Engineer: The target is Gar1, an archaeal H/ACA RNA-protein complex protein, possibly just one domain of it: MTKRKGLRGLGTVLHVFDNKLIVKGSRIKVKRLINSIVVTEEKRRIGKVYDIFGPVNQPYIGITVFEGIKEEEIKKLANKKIFVL

The starting design is a 124-residue nanobody: QVQLVESGGGLVQAGGSLRLSCAASGFTFSSYMMGWYRQAPGKQRELVAAINSDGNTKYGDSVKGRFTISRGNAKNTVYLQMNSLSVEDTAVYYCARGFNLPGVIVPPFLMDYWGQGTQVTVSS

Predicted complex (target, then binder):
Amino acid sequence: MTKRKGLRGLGTVLHVFDNKLIVKGSRIKVKRLINSIVVTEEKRRIGKVYDIFGPVNQPYIGITVFEGIKEEEIKKLANKKIFVL
Amino acid sequence: QVQLVESGGGLVQAGGSLRLSCAASGFTFSSYMMGWYRQAPGKQRELVAAINSDGNTKYGDSVKGRFTISRGNAKNTVYLQMNSLSVEDTAVYYCARGFNLPGVIVPPFLMDYWGQGTQVTVSS
Repeated sequence: MTKRKGLRGLGTVLHVFDNKLIVKGSRIKVKRLINSIVVTEEKRRIGKVYDIFGPVNQPYIGITVFEGIKEEEIKKLANKKIFVL
Repeated sequence: QVQLVESGGGLVQAGGSLRLSCAASGFTFSSYMMGWYRQAPGKQRELVAAINSDGNTKYGDSVKGRFTISRGNAKNTVYLQMNSLSVEDTAVYYCARGFNLPGVIVPPFLMDYWGQGTQVTVSS
């Protein structure tokens, strides 16, 4: 798979709890998003897309955060935009 | 501190009925979705029924038409009415809480609190 130059916007983090995020998805097609690597704007790898649910045209996205990411760092993701590689 | 306490389990004959209750405290009950899940020995935990604060419901395929979830926001309690019980309904039944999203039932891995469970045993 050829690497891309830019980041794809996934949406905005609505909720953070434990090692999980709930994201309000942007208007993006959700095909092949499951297991995609999720990154911050700074391209820090933080987790994977685990599930997609809700409205087809603007879905909610459930993310599992990788082990080793501190709880304080996870909490700071609230209300921030988040991306996929 | 969040607490979810299930009650109403027990032994019942096949064809009978039970009503489970889950008393909630430590949070604004009316702002969350609530669900009932069950786990039989040797099986994975599965959705029984869920209800969000808008009144949207979802049922597991094996219980649809027999079980009814409801919520009493004034009593901070979610209920599960179980009718026409069979031996396959024997399981530990768990109450769970999840974030409420408009028009949507949050999937189980996003439930953020779980009760200790109540045993339901259906005899033939």

How does it sit?

Analyst: Every structure and change in binding here is computed, not measured. Numbering runs sequentially along each chain, without an antibody scheme. The binder lays its CDR3 loop across the target's strands. Its Phe99 rests on target His15, Phe17 and Ile22, and its Asp112 also meets Phe17. Binder Leu101, Val104 and Pro107 gather around target Phe53, the first two also reaching Tyr60. Binder Phe109 lies against target Lys20, Tyr50, Asp51 and Gly62, with a backbone hydrogen bond to Lys20, while binder Leu110 touches target Phe17, Lys20, Ile22 and Phe53.

Engineer: Would the Leu110→Phe design bind less well than the start?

Analyst: No, it is predicted to bind far better. The ring keeps target Phe17, Lys20 and Ile22, gives up Phe53, and adds Tyr50, Gly62 and Ile63. A broad, flat side chain probably covers these strands more fully, especially where glycine leaves room. This becomes the current lead.

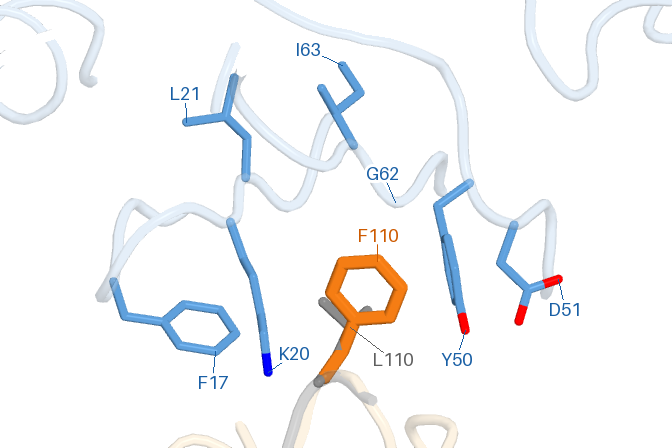
Leu110→Phe, with the old side chain gray, the new one orange, and target residues including Phe17, Lys20, Tyr50 and Gly62 blue. Only one of the repeated predictions is pictured each time, with dashes for its possible hydrogen bonds; only those that persist from model to model count as bonds in the text.

Engineer: With Phe99→Leu + Pro107→His added, would you call it a stronger or weaker binder?

Analyst: Weaker, by prediction. Leu99 trades target Phe17 for Ile22, and His107 adds target Tyr50. The pose shifts, and binder Leu101 and Val104 both leave target Phe53. That loss may outweigh the gains, though neither substitution can be blamed alone.

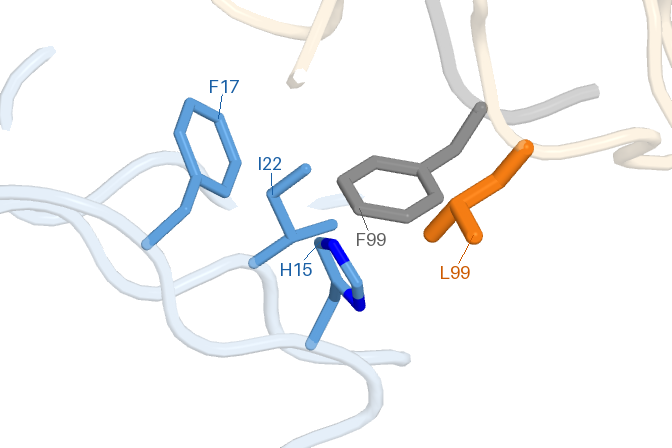
Phe99→Leu beside target His15, Phe17 and Ile22.

Engineer: Up, down, or flat: binding after Val104→Ser + Phe109→Gln?

Analyst: Down, in the predictions. Ser104 keeps target Tyr60 but loses Phe53 and Gly54. Gln109 retains only target Tyr50, and the backbone bond to Lys20 disappears. Both substitutions exchange hydrophobic surface for polar groups, which likely thins the packing.

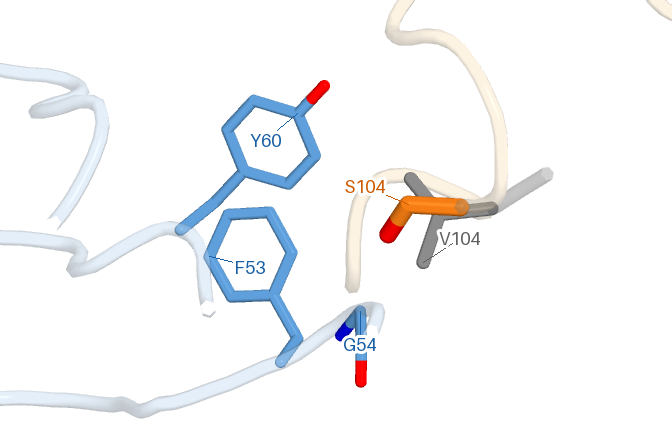
Val104→Ser beside target Phe53, Gly54 and Tyr60.

Engineer: Does Pro107→Asn + Phe109→Leu bind more tightly than the current lead?

Analyst: No, predicted binding is far weaker, and no reliable pose emerges. The pair removes a rigid ring from target Phe53 and an aromatic one from Lys20, Tyr50 and Thr64. Either loss could matter.

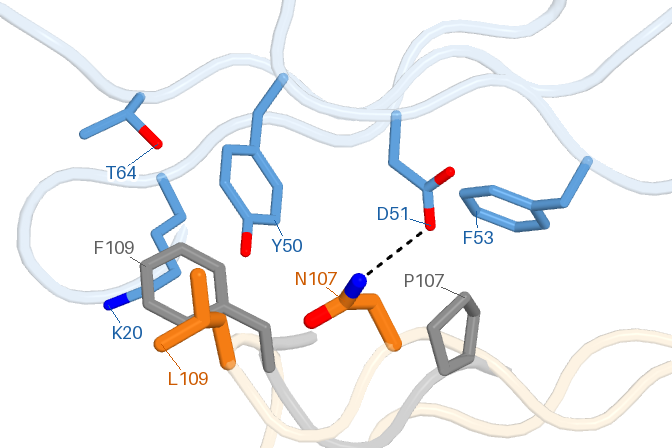
Pro107→Asn + Phe109→Leu with target Lys20, Tyr50, Phe53 and Thr64.

Engineer: Any binding benefit from Phe99→Val + Pro107→Ile?

Analyst: None. It's a large predicted liability, and the binder cannot be placed with confidence. Phe99 covers target His15 and Phe17 in the current lead, and Pro107 covers target Phe53. Both replacements are hydrophobic, so that property alone seems insufficient.

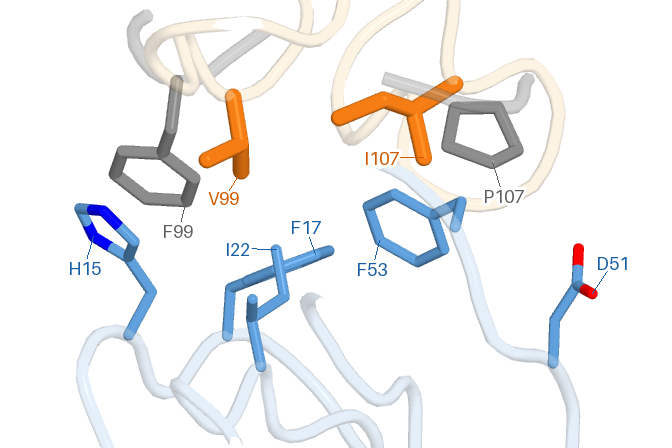
Phe99→Val + Pro107→Ile with target His15, Phe17, Ile22 and Phe53.

Engineer: Does Pro107→Ser alone improve binding, or is it a liability?

Analyst: It's a severe liability, as modelled. Serine still touches target Phe53, but binder Leu101 loses that residue, Val104 loses target Gly54, and Phe109 moves from target Thr64 to Gly62 and Ile63. Proline restricts the backbone, so I infer that it shapes the loop for its neighbours.

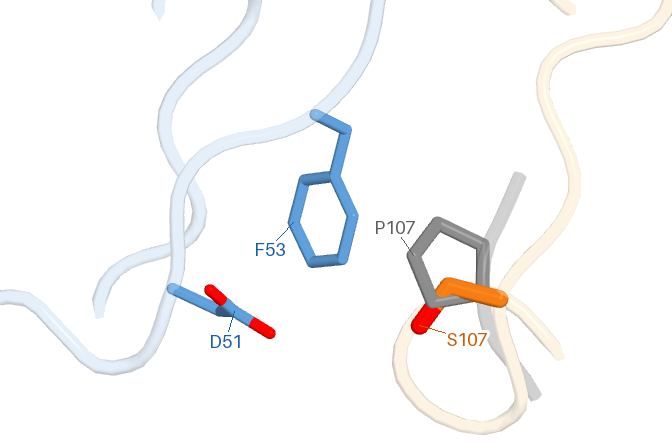
Pro107→Ser beside target Asp51 and Phe53.

Engineer: Would Val104→Leu bind less well than the current lead?

Analyst: Yes, far less well, by prediction. Leucine keeps target Phe53 and Tyr60 but loses Gly54, in a target loop. Farther along, binder Phe110 comes off target Phe17 and Lys20. The longer side chain may fit poorly here and displace the rest of CDR3.

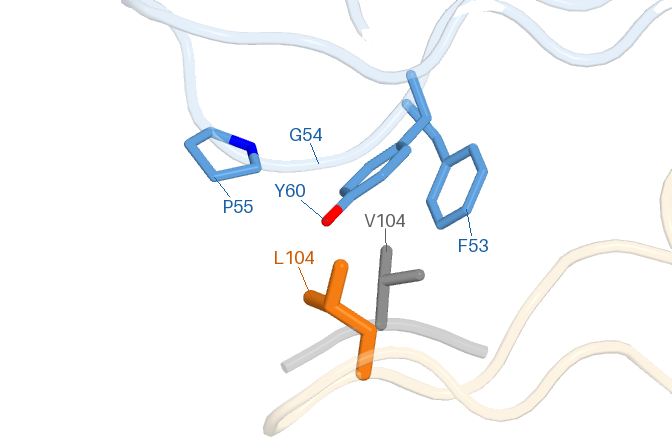
Val104→Leu with target Phe53, Gly54, Pro55 and Tyr60.

Engineer: Would Phe99→Asn make a stronger or weaker binder?

Analyst: Neither; predicted binding is comparable. Asparagine loses target Phe17 but stays against His15 and hydrogen-bonds to it, while binder Leu101 gains target Ile22. These gains may offset the missing ring. The current lead keeps Phe99.

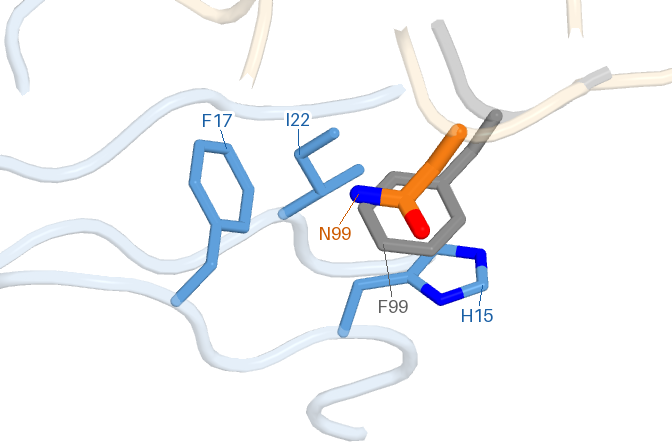
Phe99→Asn beside target His15, Phe17 and Ile22.

Engineer: And after Phe99→Ile, is binding up, down, or flat?

Analyst: Sharply down, as computed. Isoleucine keeps target His15 and Phe17 and adds Ile22, so its own contacts don't explain the drop. Elsewhere, binder Phe110 loses target Lys20 and Tyr50, and Phe109 loses target Thr64. Branching next to the backbone may distort the loop in a way asparagine avoids.

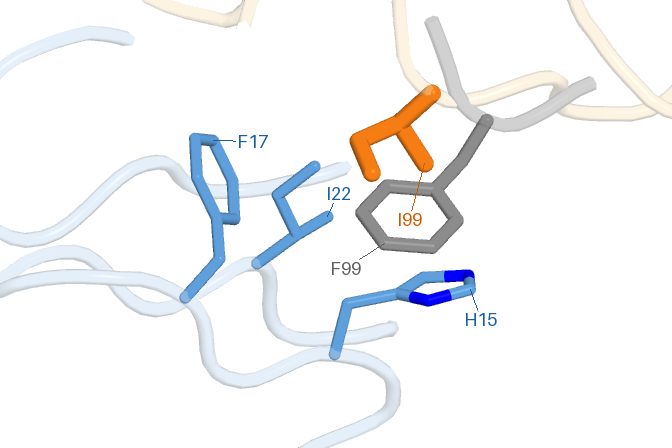
Phe99→Ile beside target His15, Phe17 and Ile22.

Engineer: Does Asn56→Ser + Pro102→Gly hold the target more tightly?

Analyst: Yes, it is predicted to bind more tightly, though the contacts don't show why. Binder position 56, in CDR2, has no lasting contact before or after, and position 102 in CDR3 only grazes target Tyr60 either way. Glycine might relax the loop, but the credit belongs to the pair. Both join Phe110 in the current lead.

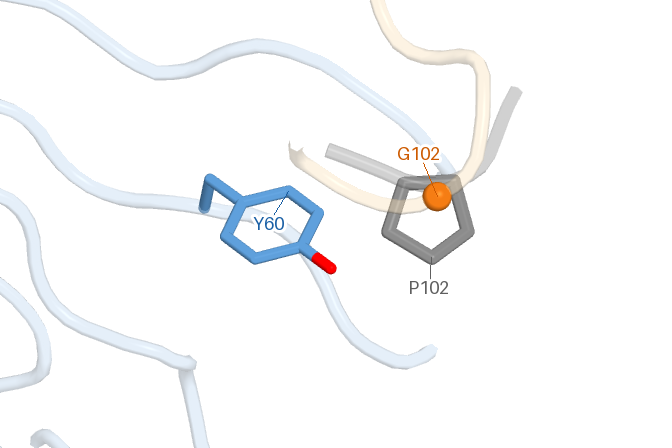
Pro102→Gly near target Tyr60.

Engineer: Is there any benefit from Phe99→Ile + Ile105→Asn?

Analyst: None; the expected cost is large, with no dependable pose. In the current lead, Phe99 meets target His15, Phe17 and Ile22, whereas Ile105 merely brushes target Phe53. Ile99 is harmful alone in the earlier design and may account for this, leaving the effect of Asn105 unknown.

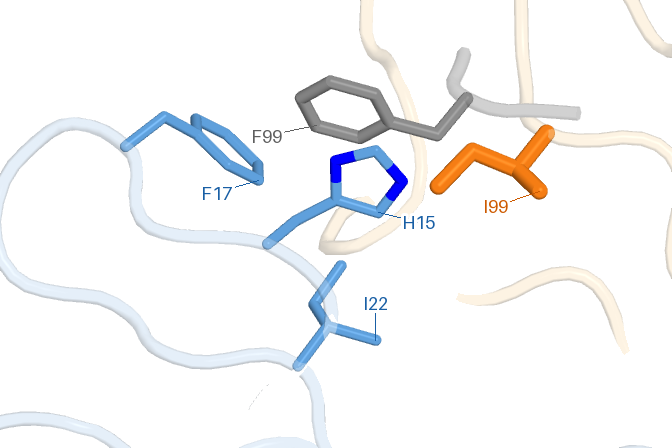
Phe99→Ile with target His15, Phe17 and Ile22.

Engineer: Is Phe99→Tyr + Leu101→Asn an improvement or a liability?

Analyst: A major predicted liability, and the binder's placement is uncertain. Leu101 bridges target Ile22, Phe53 and Tyr60, a hydrophobic patch that probably suits an amide poorly. Tyrosine's extra hydroxyl at binder position 99 could also contribute.

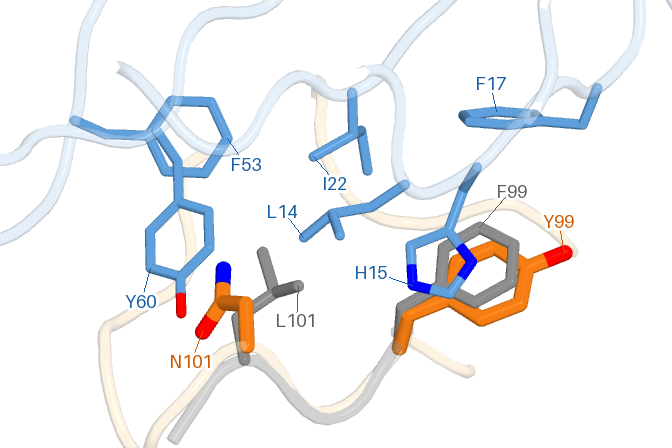
Phe99→Tyr + Leu101→Asn laid onto the earlier design's pose, with target His15, Phe17, Ile22, Phe53 and Tyr60.

Engineer: Would Phe109→Leu + Phe110→Ile bind less well than the current lead?

Analyst: Yes, much less well, according to the predictions, which settle on no pose. Together the two rings span target Phe17, Lys20, Ile22, Tyr50 and Gly62 through Thr64. Smaller aliphatic side chains presumably cannot cover that stretch.

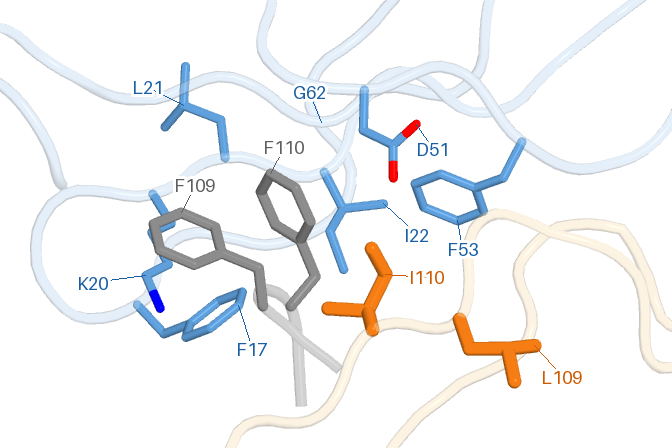
Phe109→Leu + Phe110→Ile overlaid on the earlier design's pose, with target Phe17, Lys20, Ile22 and Gly62.

Engineer: If Phe109→Glu were made, would the binder be stronger or weaker?

Analyst: Far weaker, as modelled, with no trustworthy pose. Glutamate could in principle pair with target Lys20, but it sacrifices the ring lying against Lys20, Tyr50 and Thr64. Nearby target Asp51 may also repel it.

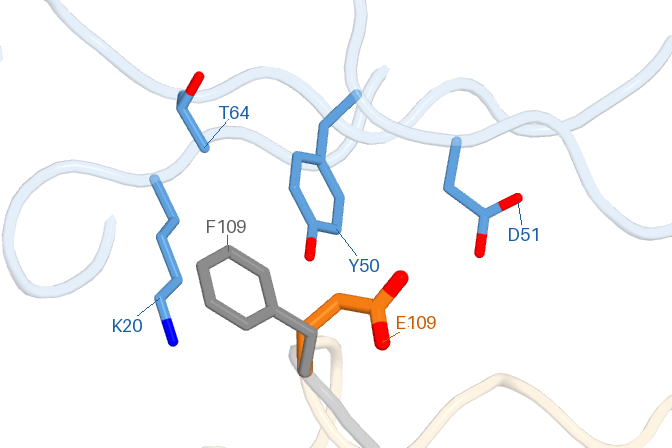
Phe109→Glu laid onto the earlier design's pose, with target Lys20, Tyr50, Asp51 and Thr64.

Engineer: Up, down, or flat after Phe99→Ile + Pro107→Ser?

Analyst: Predicted binding is far down. Ile99 loses target Ile22, while Ser107 stays on target Phe53. The pose shifts, bringing binder Phe109 onto Phe53 as Leu101 and Val104 leave it. Each substitution is unfavorable alone, and combining them brings no rescue.

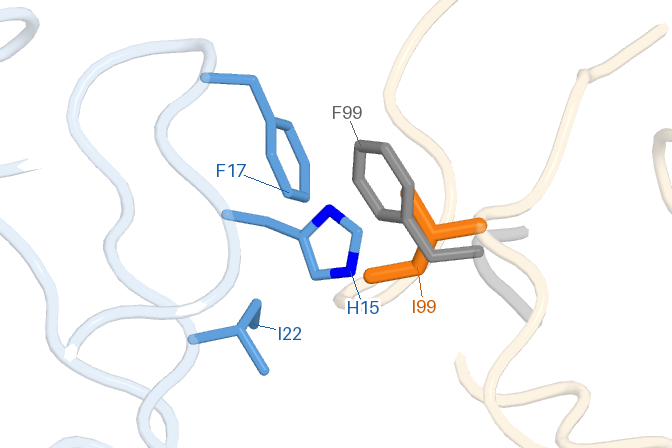
Phe99→Ile near target His15, Phe17 and Ile22.

Engineer: Does the Phe110→Trp design bind more tightly?

Analyst: No, computed binding is essentially unchanged. Tryptophan keeps phenylalanine's partners, adds target Phe53 and Asp51, and hydrogen-bonds to Asp51. The site evidently has room, but the cost of stripping water from those polar groups may cancel the gain. Phe110 stays.

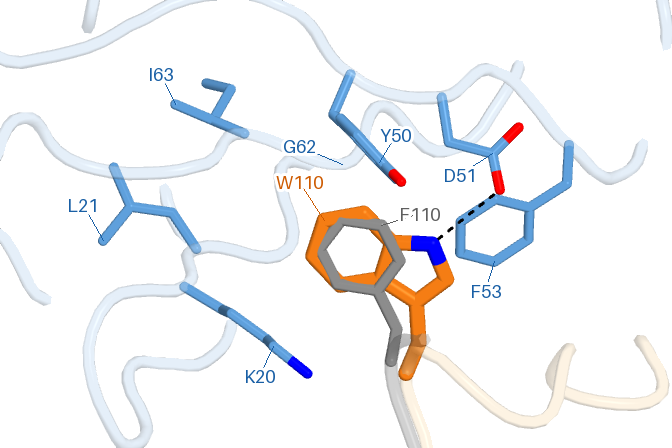
Phe110→Trp with target Lys20, Tyr50, Asp51, Phe53 and Gly62.

Engineer: Any binding benefit from Pro107→Val + Phe110→His?

Analyst: None. The predicted loss is large, and there is no firm pose to inspect. Valine lacks proline's constraint beside target Phe53, and histidine offers a smaller, more polar ring to target Phe17 and Ile22. Either could be responsible.

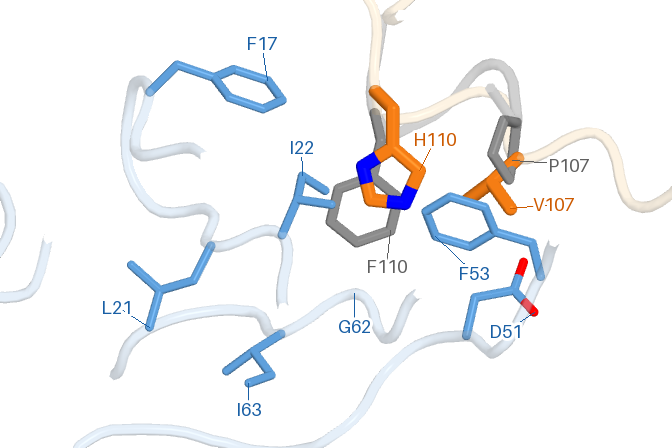
Pro107→Val + Phe110→His with target Phe17, Ile22, Phe53 and Gly62.

Engineer: Does Pro107→Asp + Phe110→Tyr help binding or hurt it?

Analyst: It is predicted to hurt greatly, leaving the pose unresolved. Aspartate would put a charge by target Phe53, near Asp51, and tyrosine adds a hydroxyl to a closely packed ring. Since binder position 110 accepts tryptophan, I suspect the lost proline, but this design cannot separate them.

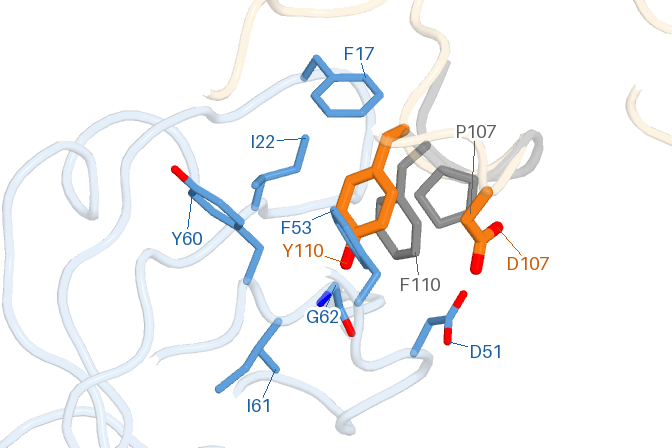
Pro107→Asp + Phe110→Tyr overlaid on the earlier design's pose, with target Phe17, Ile22, Asp51 and Phe53.

Engineer: Would Val106→Ala bind less well than the current lead?

Analyst: No, it is expected to bind better. Valine at this CDR3 position makes no consistent target contact, whereas alanine settles against target Phe53. The smaller side chain may let the loop approach that ring more closely. The substitution is carried forward.

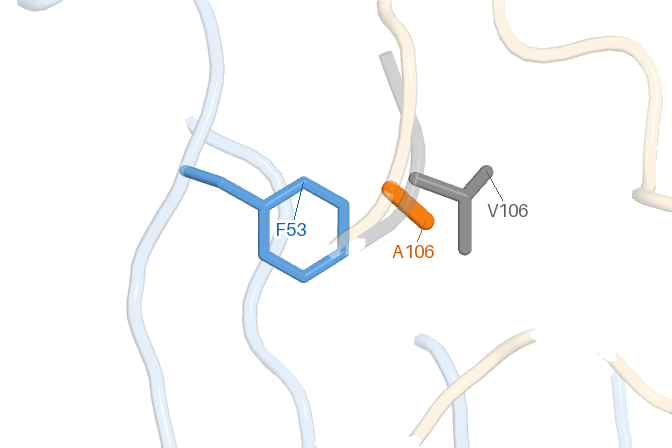
Val106→Ala beside target Phe53.

Engineer: Which design is best overall?

Analyst: The one carrying Asn56→Ser + Pro102→Gly + Val106→Ala + Leu110→Phe: QVQLVESGGGLVQAGGSLRLSCAASGFTFSSYMMGWYRQAPGKQRELVAAINSDGSTKYGDSVKGRFTISRGNAKNTVYLQMNSLSVEDTAVYYCARGFNLGGVIAPPFFMDYWGQGTQVTVSS

It is predicted to bind far better than the start. Its interface is confidently modelled and includes backbone hydrogen bonds from binder Leu101 to target Tyr60 and from binder Phe109 to target Lys20.

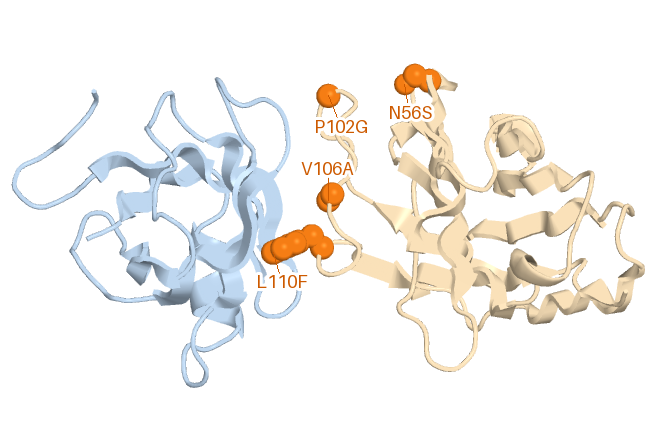
The whole final complex, with the target pale blue, the binder pale orange, and side chains that differ from the start as orange spheres.

Engineer: So what does this target want from a binder?

Analyst: The predictions favor a CDR3 that spreads two aromatic rings across the strands: Phe109 against target Lys20, Tyr50 and Thr64, and phenylalanine or tryptophan at 110 over target Phe17, Ile22 and Gly62. Around target Phe53 and Tyr60, they favor closely fitted hydrophobic residues, namely binder Leu101, Val104, Ala106 and Pro107. Beside target His15, binder position 99 takes phenylalanine or a hydrogen-bonding asparagine. Binder Ser56 and Gly102 are supported only as a pair.

They argue against replacing Pro107, lengthening Val104 to leucine, or placing isoleucine at 99 or glutamate at 109. Polar residues at 101 and 104 and aliphatic ones at 109 also look unfavorable, though only in combined substitutions. Extra contacts alone do not ensure better predicted binding, and preserving the fit of the whole loop appears to matter more.